Designing a nanobody against a SUKH-4 family immunity protein

An arginine sits in a loop of the SUKH-4 family immunity protein from Streptomyces hokutonensis, close to a patch of aromatic, aliphatic and acidic side chains. Here we mutate a nanobody aimed at that site. All structures and binding outcomes are computed, and none is measured.

Target sequence: MEGFLTTLRYHYAEEYVSVVGDQSAREYLVNRGIPETEGFFAGGVSGDQEKVTTSLGLSLLYIGRADDPRGFFAIGCENGEVYYVMPHATFLANSSPRQFAESLEMYVSVTSDRSIVDDPEAVEGALRSALIGIDPPAIEDSGSLWNDVLSDVMIGIYGDDEEDD

Starting nanobody: QVQLVESGGGLVQAGGSLRLSCAASGSTSDIYEIGWYRQAPGKQREVVATSDGWGITNYADSVKGRFTISRDNDKNTVDLQMNNLKPEDTADYYCRAEKALGFFSSRDYWGQGTQVTVSS

Structure prediction before any mutation:
């Protein structure tokens, strides 16, 4: 059995996530955690910027990043939604930390499925169908994070590419 | 698509100063790193200075303290102030931008270059 990632999960301290008003989101982040997903998500905390207000007025708490530090993942303090934050834009990732974790798990499952992995259209279709079942808002907005991921998948780019530049 | 046009090059005596400017046009909203590279005759292109979307800058050791990169998002320009120029700074100077296309994917854009000659 080669190529499978062993799923480790990043758990947040209660005091770190205490600023998140949504109780279900806090409990998920503490008790279940978010899967560490190579190339896509590495959990962490920010000592200097644990609460960030964007130009759109969102109050966000840093929760991790991808390998390429163009942006970071954060959770909305008021709503428990997961965002991807770049210097000039903020993208919805998922409606909750649970849906984000489930989406990451499905991403890994679909992109490592040997029956379709060499067919980007099939991988994209499977992932899109799974995301619709997990979190329809995550792909309804054409400017969402998962739509950018689906675009990469369609052209055969998956997040744990060893040649990541 | 992004177009980059450099300006400000020319001939200058050692110890002098020049200011290079790179004007970006087109779909510039997803540019998350922009900077200056240079290539002297017979040598490989090397990084001079970069600025990312968070405002973090990096400089080659050979230019630290002499060169300053600055970015003006309102004008979509990135400038390189070059002070205390030395003959070894003689090169073609190129603007480079890295633009996000998807979550994992990006593309590099390069300008045509501007020549800097430093005479002793």
């Amino acid at each position: 059995m080669e190529g499978f990632l062993t799923t480790l999960r990043y758990h947040y301290a209660e005091e770190y996530v205490s600023v998140v008003g949504d109780q279900s989101a806090r409990e998920y982040l503490v008790n279940r955690g978010i899967p560490e997903t190579e190339g896509f998500f590495a959990g962490g905390v920010s000592g200097d910027q644990e609460k960030v207000t964007t130009s759109l007025g969102l109050s966000l708490l840093y929760i991790g990043r991808a390998d390429d530090p163009r942006g970071f993942f954060a959770i909305g303090c008021e709503n428990g939604e997961v965002y991807y934050v770049m210097p000039h834009a903020t993208f919805l990732a998922n409606s909750s930390p649970r849906q984000f974790a489930e989406s990451l798990e499905m991403y890994v499952s679909v992109t490592s499925d040997r029956s379709i992995v060499d067919d980007p259209e099939a991988v994209e279709g499977a992932l899109r169908s799974a995301l619709i079942g997990i979190d329809p808002p995550a792909i309804e907005d054409s400017g969402s994070l998962w739509n950018d991921v689906l675009s990469d998948v369609m052209i055969g780019i998956y997040g744990d590419d060893e040649e990541d530049d | 698509q992004v177009q980059l046009v450099e300006s400000g090059g020319g001939l200058v005596q050692a110890g002098g100063s020049l200011r290079l400017s790179c004007a970006a046009s087109g779909s510039t909203s997803d540019i998350y790193e922009i900077g200056w590279y240079r290539q002297a005759p017979g040598k490989q292109r090397e990084v001079v200075a970069t600025s990312d979307g968070w405002g973090i800058t990096n400089y080659a050791d050979s230019v630290k303290g002499r060169f300053t990169i600055s970015r003006d998002n309102d004008k979509n320009t990135v400038d390189l102030q070059m002070n205390n120029l030395k003959p070894e700074d003689t090169a073609d100077y190129y603007c480079r931008a890295e633009k996000a296309l998807g979550f994992f994917s990006s593309r590099d854009y390069w300008g045509q270059g501007t020549q800097v000659t430093v005479s002793s």

Residues are numbered sequentially along each chain, without an antibody numbering scheme. Each candidate is compared with the parent sequence, the best design so far.

The binder's CDR3 places F103 against the target's F40, A66, F73, Y84, L145, D148 and V149, with backbone hydrogen bonds to R70 and D152. Its neighbour F104 rests on the target's F40, Y107, D152 and I157 through G159. Is predicted binding lost with F103W and F104Y?

Result: Yes, it declines sharply. The model cannot place the complex reliably. Both side chains grow, so crowding is plausible, but their effects cannot be separated.

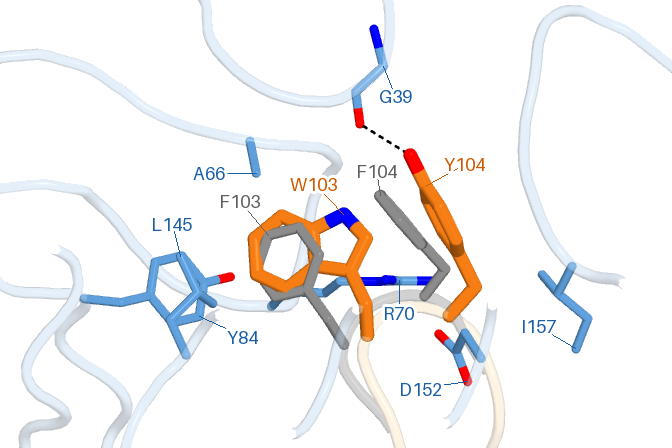
F103W and F104Y near the target's R70, Y84, L145 and D152, with old side chains gray, new ones orange and target residues blue. These views use one predicted model apiece and draw its polar contacts as dashes; the text follows the consensus of the predictions, so the two can differ.

Binder F103 lies in largely hydrophobic surroundings, though the target's D148 is close. Does F103R raise, lower or preserve predicted binding?

Result: It lowers it greatly, leaving no dependable pose. Burying a charge probably costs more than any pairing with aspartate could repay.

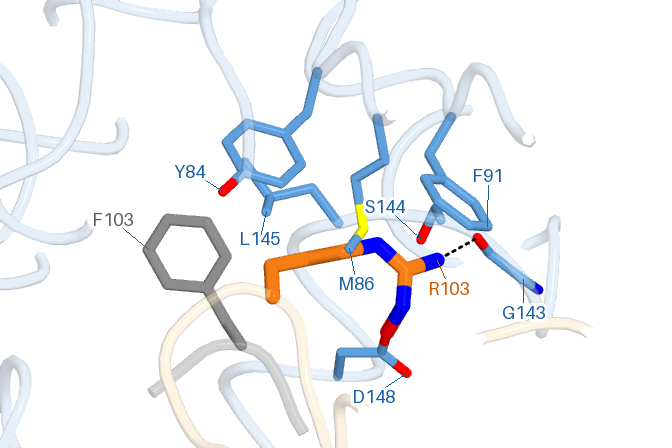
F103R with the target's Y84, M86, L145 and D148.

In the binder's CDR1, Y32 leans on the target's R70. In CDR2, W54 hydrogen-bonds to R70's backbone and covers the target's F72, V85, M86 and P87. Do Y32W and W54Y favour or disfavour the modelled complex?

Result: They disfavour it. The pose becomes uncertain, and either ring swap could be responsible.

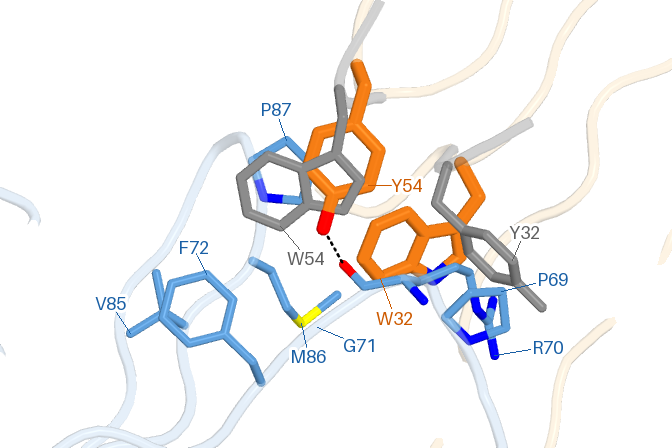
Y32W and W54Y with the target's P69 through F72 and V85 through P87.

Binder T28, in CDR1, makes no lasting contact with the target. What is the predicted effect of T28S?

Result: Neutral, with binding essentially unaltered. Serine also stays clear of the target. Binder S105 loses a backbone hydrogen bond to the target's R70, at no evident cost.

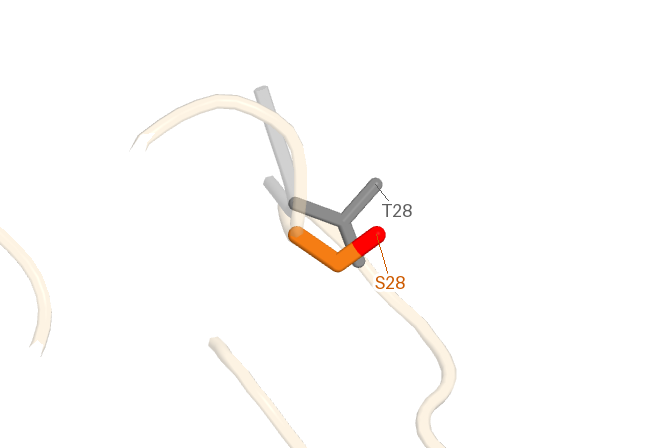
T28S, with no target residue near enough to draw.

Next door, binder S29 only grazes the target's H88. Is predicted binding lost with S29K?

Result: No, it is roughly preserved. Lysine finds no steady partner, suggesting that this part of CDR1 lies outside the working interface. The starting design remains the parent sequence.

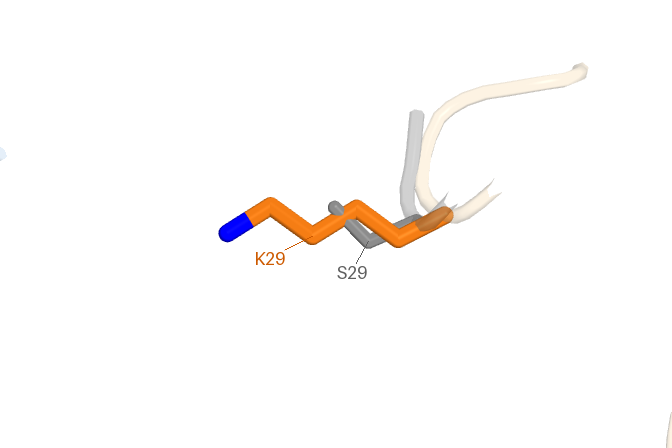
S29K, with no target residue within drawing range.

Binder F103 and F104 both touch the target's F40 and bond to D152 through their backbones. Do F103L and F104R raise, lower or preserve predicted binding?

Result: They lower it, and no trustworthy pose emerges. Lost ring packing, the added charge or both may be to blame.

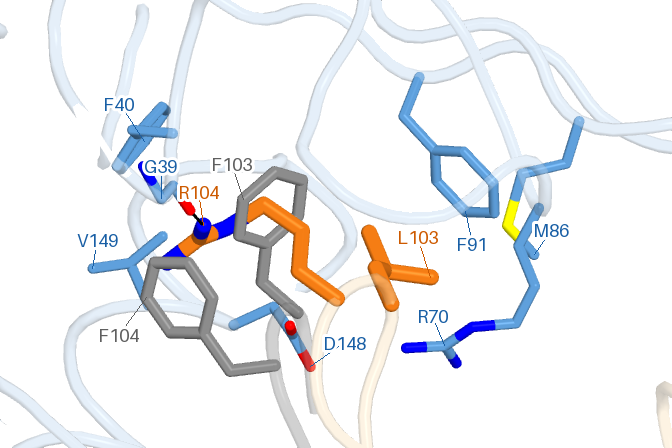
F103L and F104R with the target's F40, R70, D148 and V149.

Binder F104 spans the target's F40, Y107, I157 and Y158. Does F104L alone favour or disfavour the modelled complex?

Result: It disfavours it, with the nanobody's position left in doubt. In this parent sequence, the smaller leucine may supply too little packing.

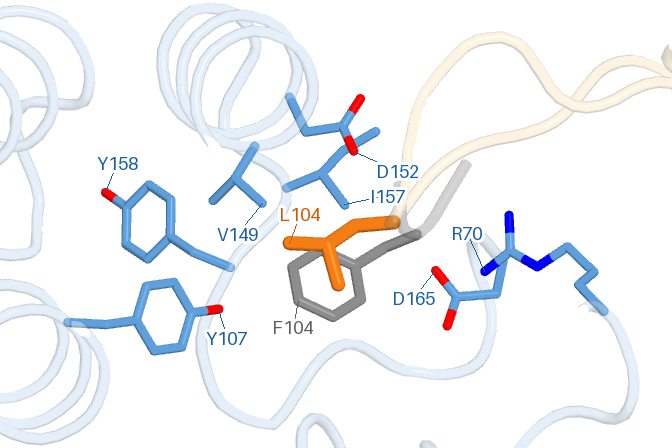
F104L with the target's Y107, V149, D152, I157 and Y158.

Binder W54 covers the target's F72 and V85 through P87, while binder S105, in CDR3, hydrogen-bonds to R70 and D152. What is the predicted effect of W54V with S105Y?

Result: Strongly unfavourable, with no convincing pose. One mutation removes a broad ring and the other adds bulk where a small polar group sat. Either could disrupt the fit.

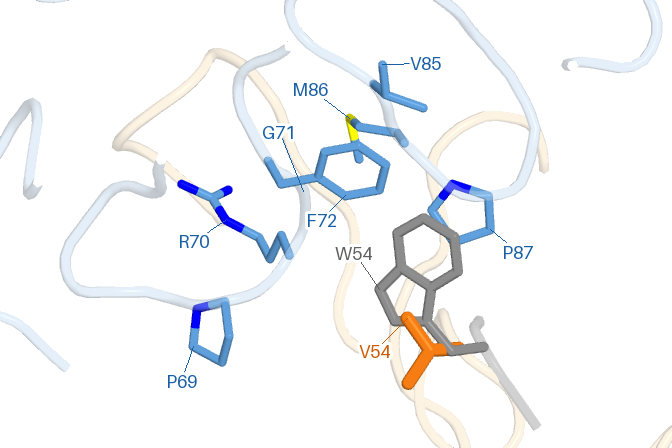
W54V, laid onto the parent sequence's pose, with the target's R70, F72 and V85 through P87.

Besides packing, binder W54 hydrogen-bonds to the backbone of the target's R70. Is predicted binding lost with W54F?

Result: No, it is about the same. Phenylalanine contacts the target's G71, F72, M86 and P87 without that bond, and binder F103 leaves the target's A66. Aromatic packing seems to matter more here than the hydrogen bond. The parent sequence keeps W54.

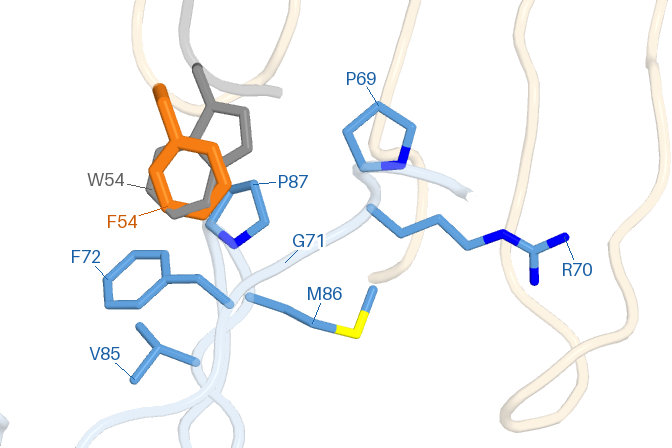
W54F with the target's G71, F72, M86 and P87.

Binder F104 sits among the target's F40, Y107 and D152, whereas binder S106, in CDR3, just brushes R70. Do F104Y and S106E raise, lower or preserve predicted binding?

Result: They lower it, and the pose is unresolved. The hydroxyl may fit poorly, or the glutamate may be repelled by the site's aspartates.

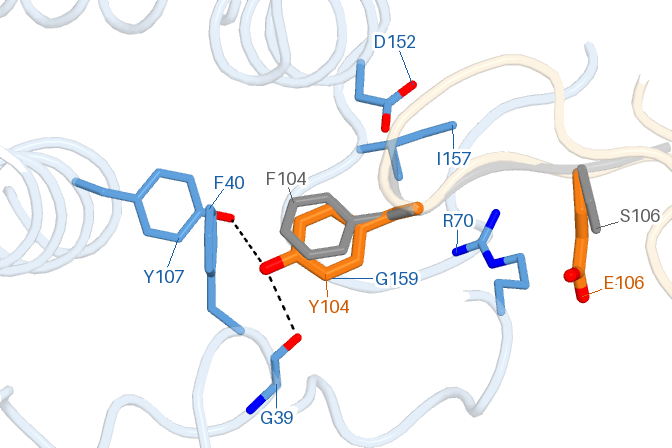
F104Y and S106E with the target's F40, R70, Y107 and D152.

Binder E33, in CDR1, has no stable target contact, while F104 packs from the target's F40 across to I157 and Y158. Do E33L and F104L favour or disfavour the modelled complex?

Result: They favour it, and this candidate becomes the parent sequence. L33 meets the target's P69, and binder Y32 gains packing on D68 and P69 and a hydrogen bond to R70. L104 retains only F40, and binder W54 and F103 give up some contacts. Since F104L alone did worse, E33L appears to make the difference, probably by replacing an acid near the target's D68 with a nonpolar partner for proline.

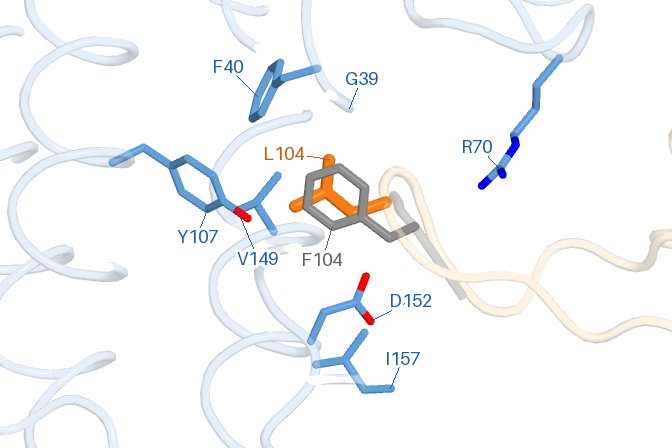
F104L with the target's F40, Y107, V149, D152 and I157.

Binder Y32 now rests on the target's D68, P69 and R70 and hydrogen-bonds to R70. Binder G53, in CDR2, skims the target's P87. What is the predicted effect of Y32F with G53S?

Result: Unfavourable, as binding suffers. F32 keeps the packing but loses the hydrogen bond, and S53 only grazes the target's P69 and P87. The missing hydroxyl or the loss of glycine's flexibility could explain it.

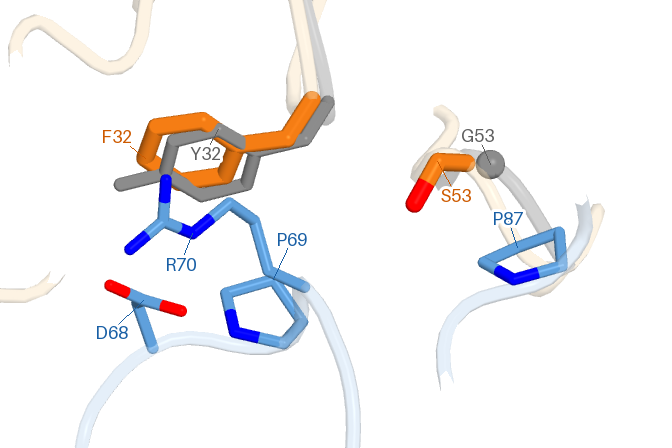
Y32F and G53S with the target's D68, P69, R70 and P87.

Binder W54 now bonds to the backbone of the target's P69 while still covering F72 and V85 through P87. Binder S106 lightly touches the target's R70. Is predicted binding lost with W54Y and S106D?

Result: Yes, it declines. The nanobody shifts, and neither new residue holds a contact. Binder Y32 leaves the target's D68 through R70 for H88, binder A100 meets the target's F91, and binder D30 comes near the like-charged target D148. Either mutation might cause the shift.

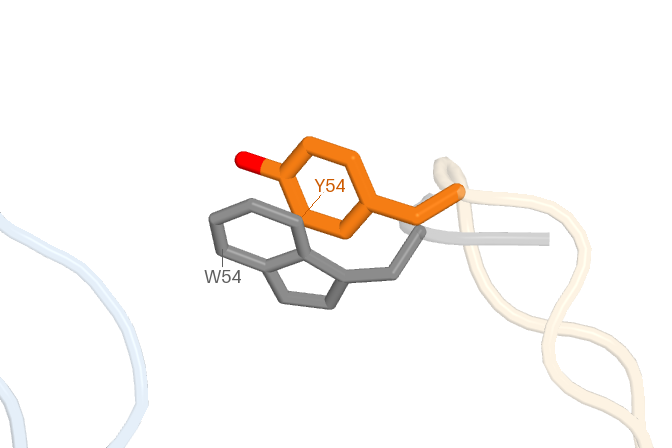
W54Y, with the old binder laid onto the new pose and no target residue near enough to draw.

Binder F103 now packs on the target's Y84, L145 and D148, with backbone bonds to R70 and D148. Binder S106 remains at the edge of R70. Do F103Y and S106K raise, lower or preserve predicted binding?

Result: They raise it, and both enter the parent sequence. Y103 hydrogen-bonds to the backbone of the target's F40, adds packing on F40, F73 and V149, and bonds through its backbone to D152. Binder L104 regains the target's D152 and I157, although binder Y32, A100 and S105 each loosen from R70. K106 has no steady contact. The tyrosine may anchor the loop, but lysine's attraction to an acidic target could also contribute.

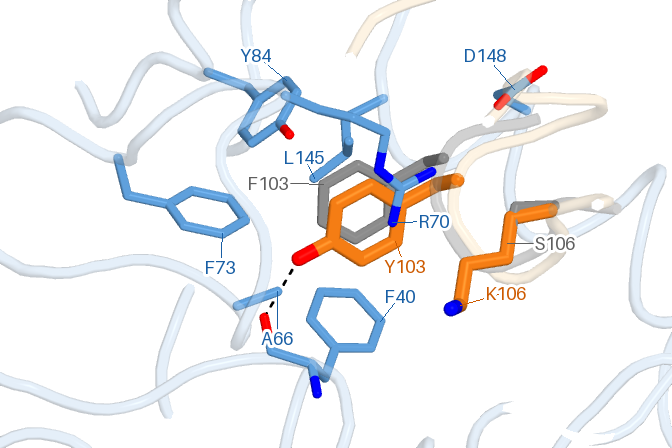
F103Y and S106K with the target's F40, R70, F73, Y84, L145 and D148.

Binder S105 hydrogen-bonds to the target's D152 and touches I157. Does S105N favour or disfavour the modelled complex?

Result: It favours it, and the mutation is kept. N105 stays on I157 without the D152 bond, while binder A100 and K106 settle against the target's R70. The loop may sit better, though the contacts at 105 do not explain the gain.

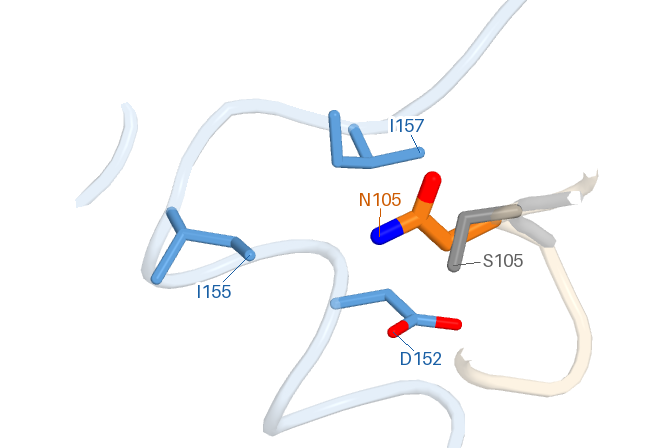
S105N with the target's D152, I155 and I157.

This candidate is the best overall, carrying E33L, F103Y, F104L, S105N and S106K. Its modelled interface is confident, and its predicted binding is far better than the starting design's.

Final nanobody: QVQLVESGGGLVQAGGSLRLSCAASGSTSDIYLIGWYRQAPGKQREVVATSDGWGITNYADSVKGRFTISRDNDKNTVDLQMNNLKPEDTADYYCRAEKALGYLNKRDYWGQGTQVTVSS

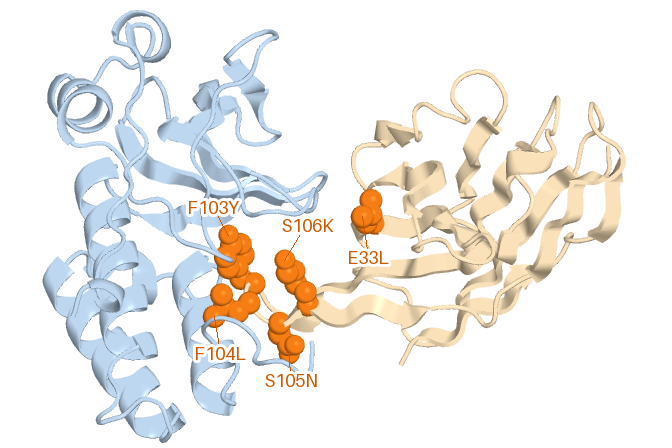
The whole final complex, with the target pale blue, the binder pale orange and side chains that differ from the start as orange spheres.

The predictions favour a phenyl-sized ring at binder position 103, among the target's F40, F73, Y84, L145 and V149, ideally a tyrosine that reaches F40's backbone. Position 104 suits a hydrophobic side chain, with leucine succeeding only alongside L33. The CDR3 backbone supplies hydrogen bonds to the target's R70, D148 and D152.

Against the target's D68 through R70 loop, they favour binder Y32 and a nonpolar residue at 33. Binder position 54 takes tryptophan, or phenylalanine in the starting design, over the target's F72, M86 and P87. Asparagine suits 105, and the final model pairs binder K106 with the target's D68, despite the like-charged R70 nearby.

The clearest thing to avoid is arginine at binder position 103. Tryptophan at 103, tyrosine at 54, 104 or 105, and acids at 106 are also suspect, although each was tested only with another mutation.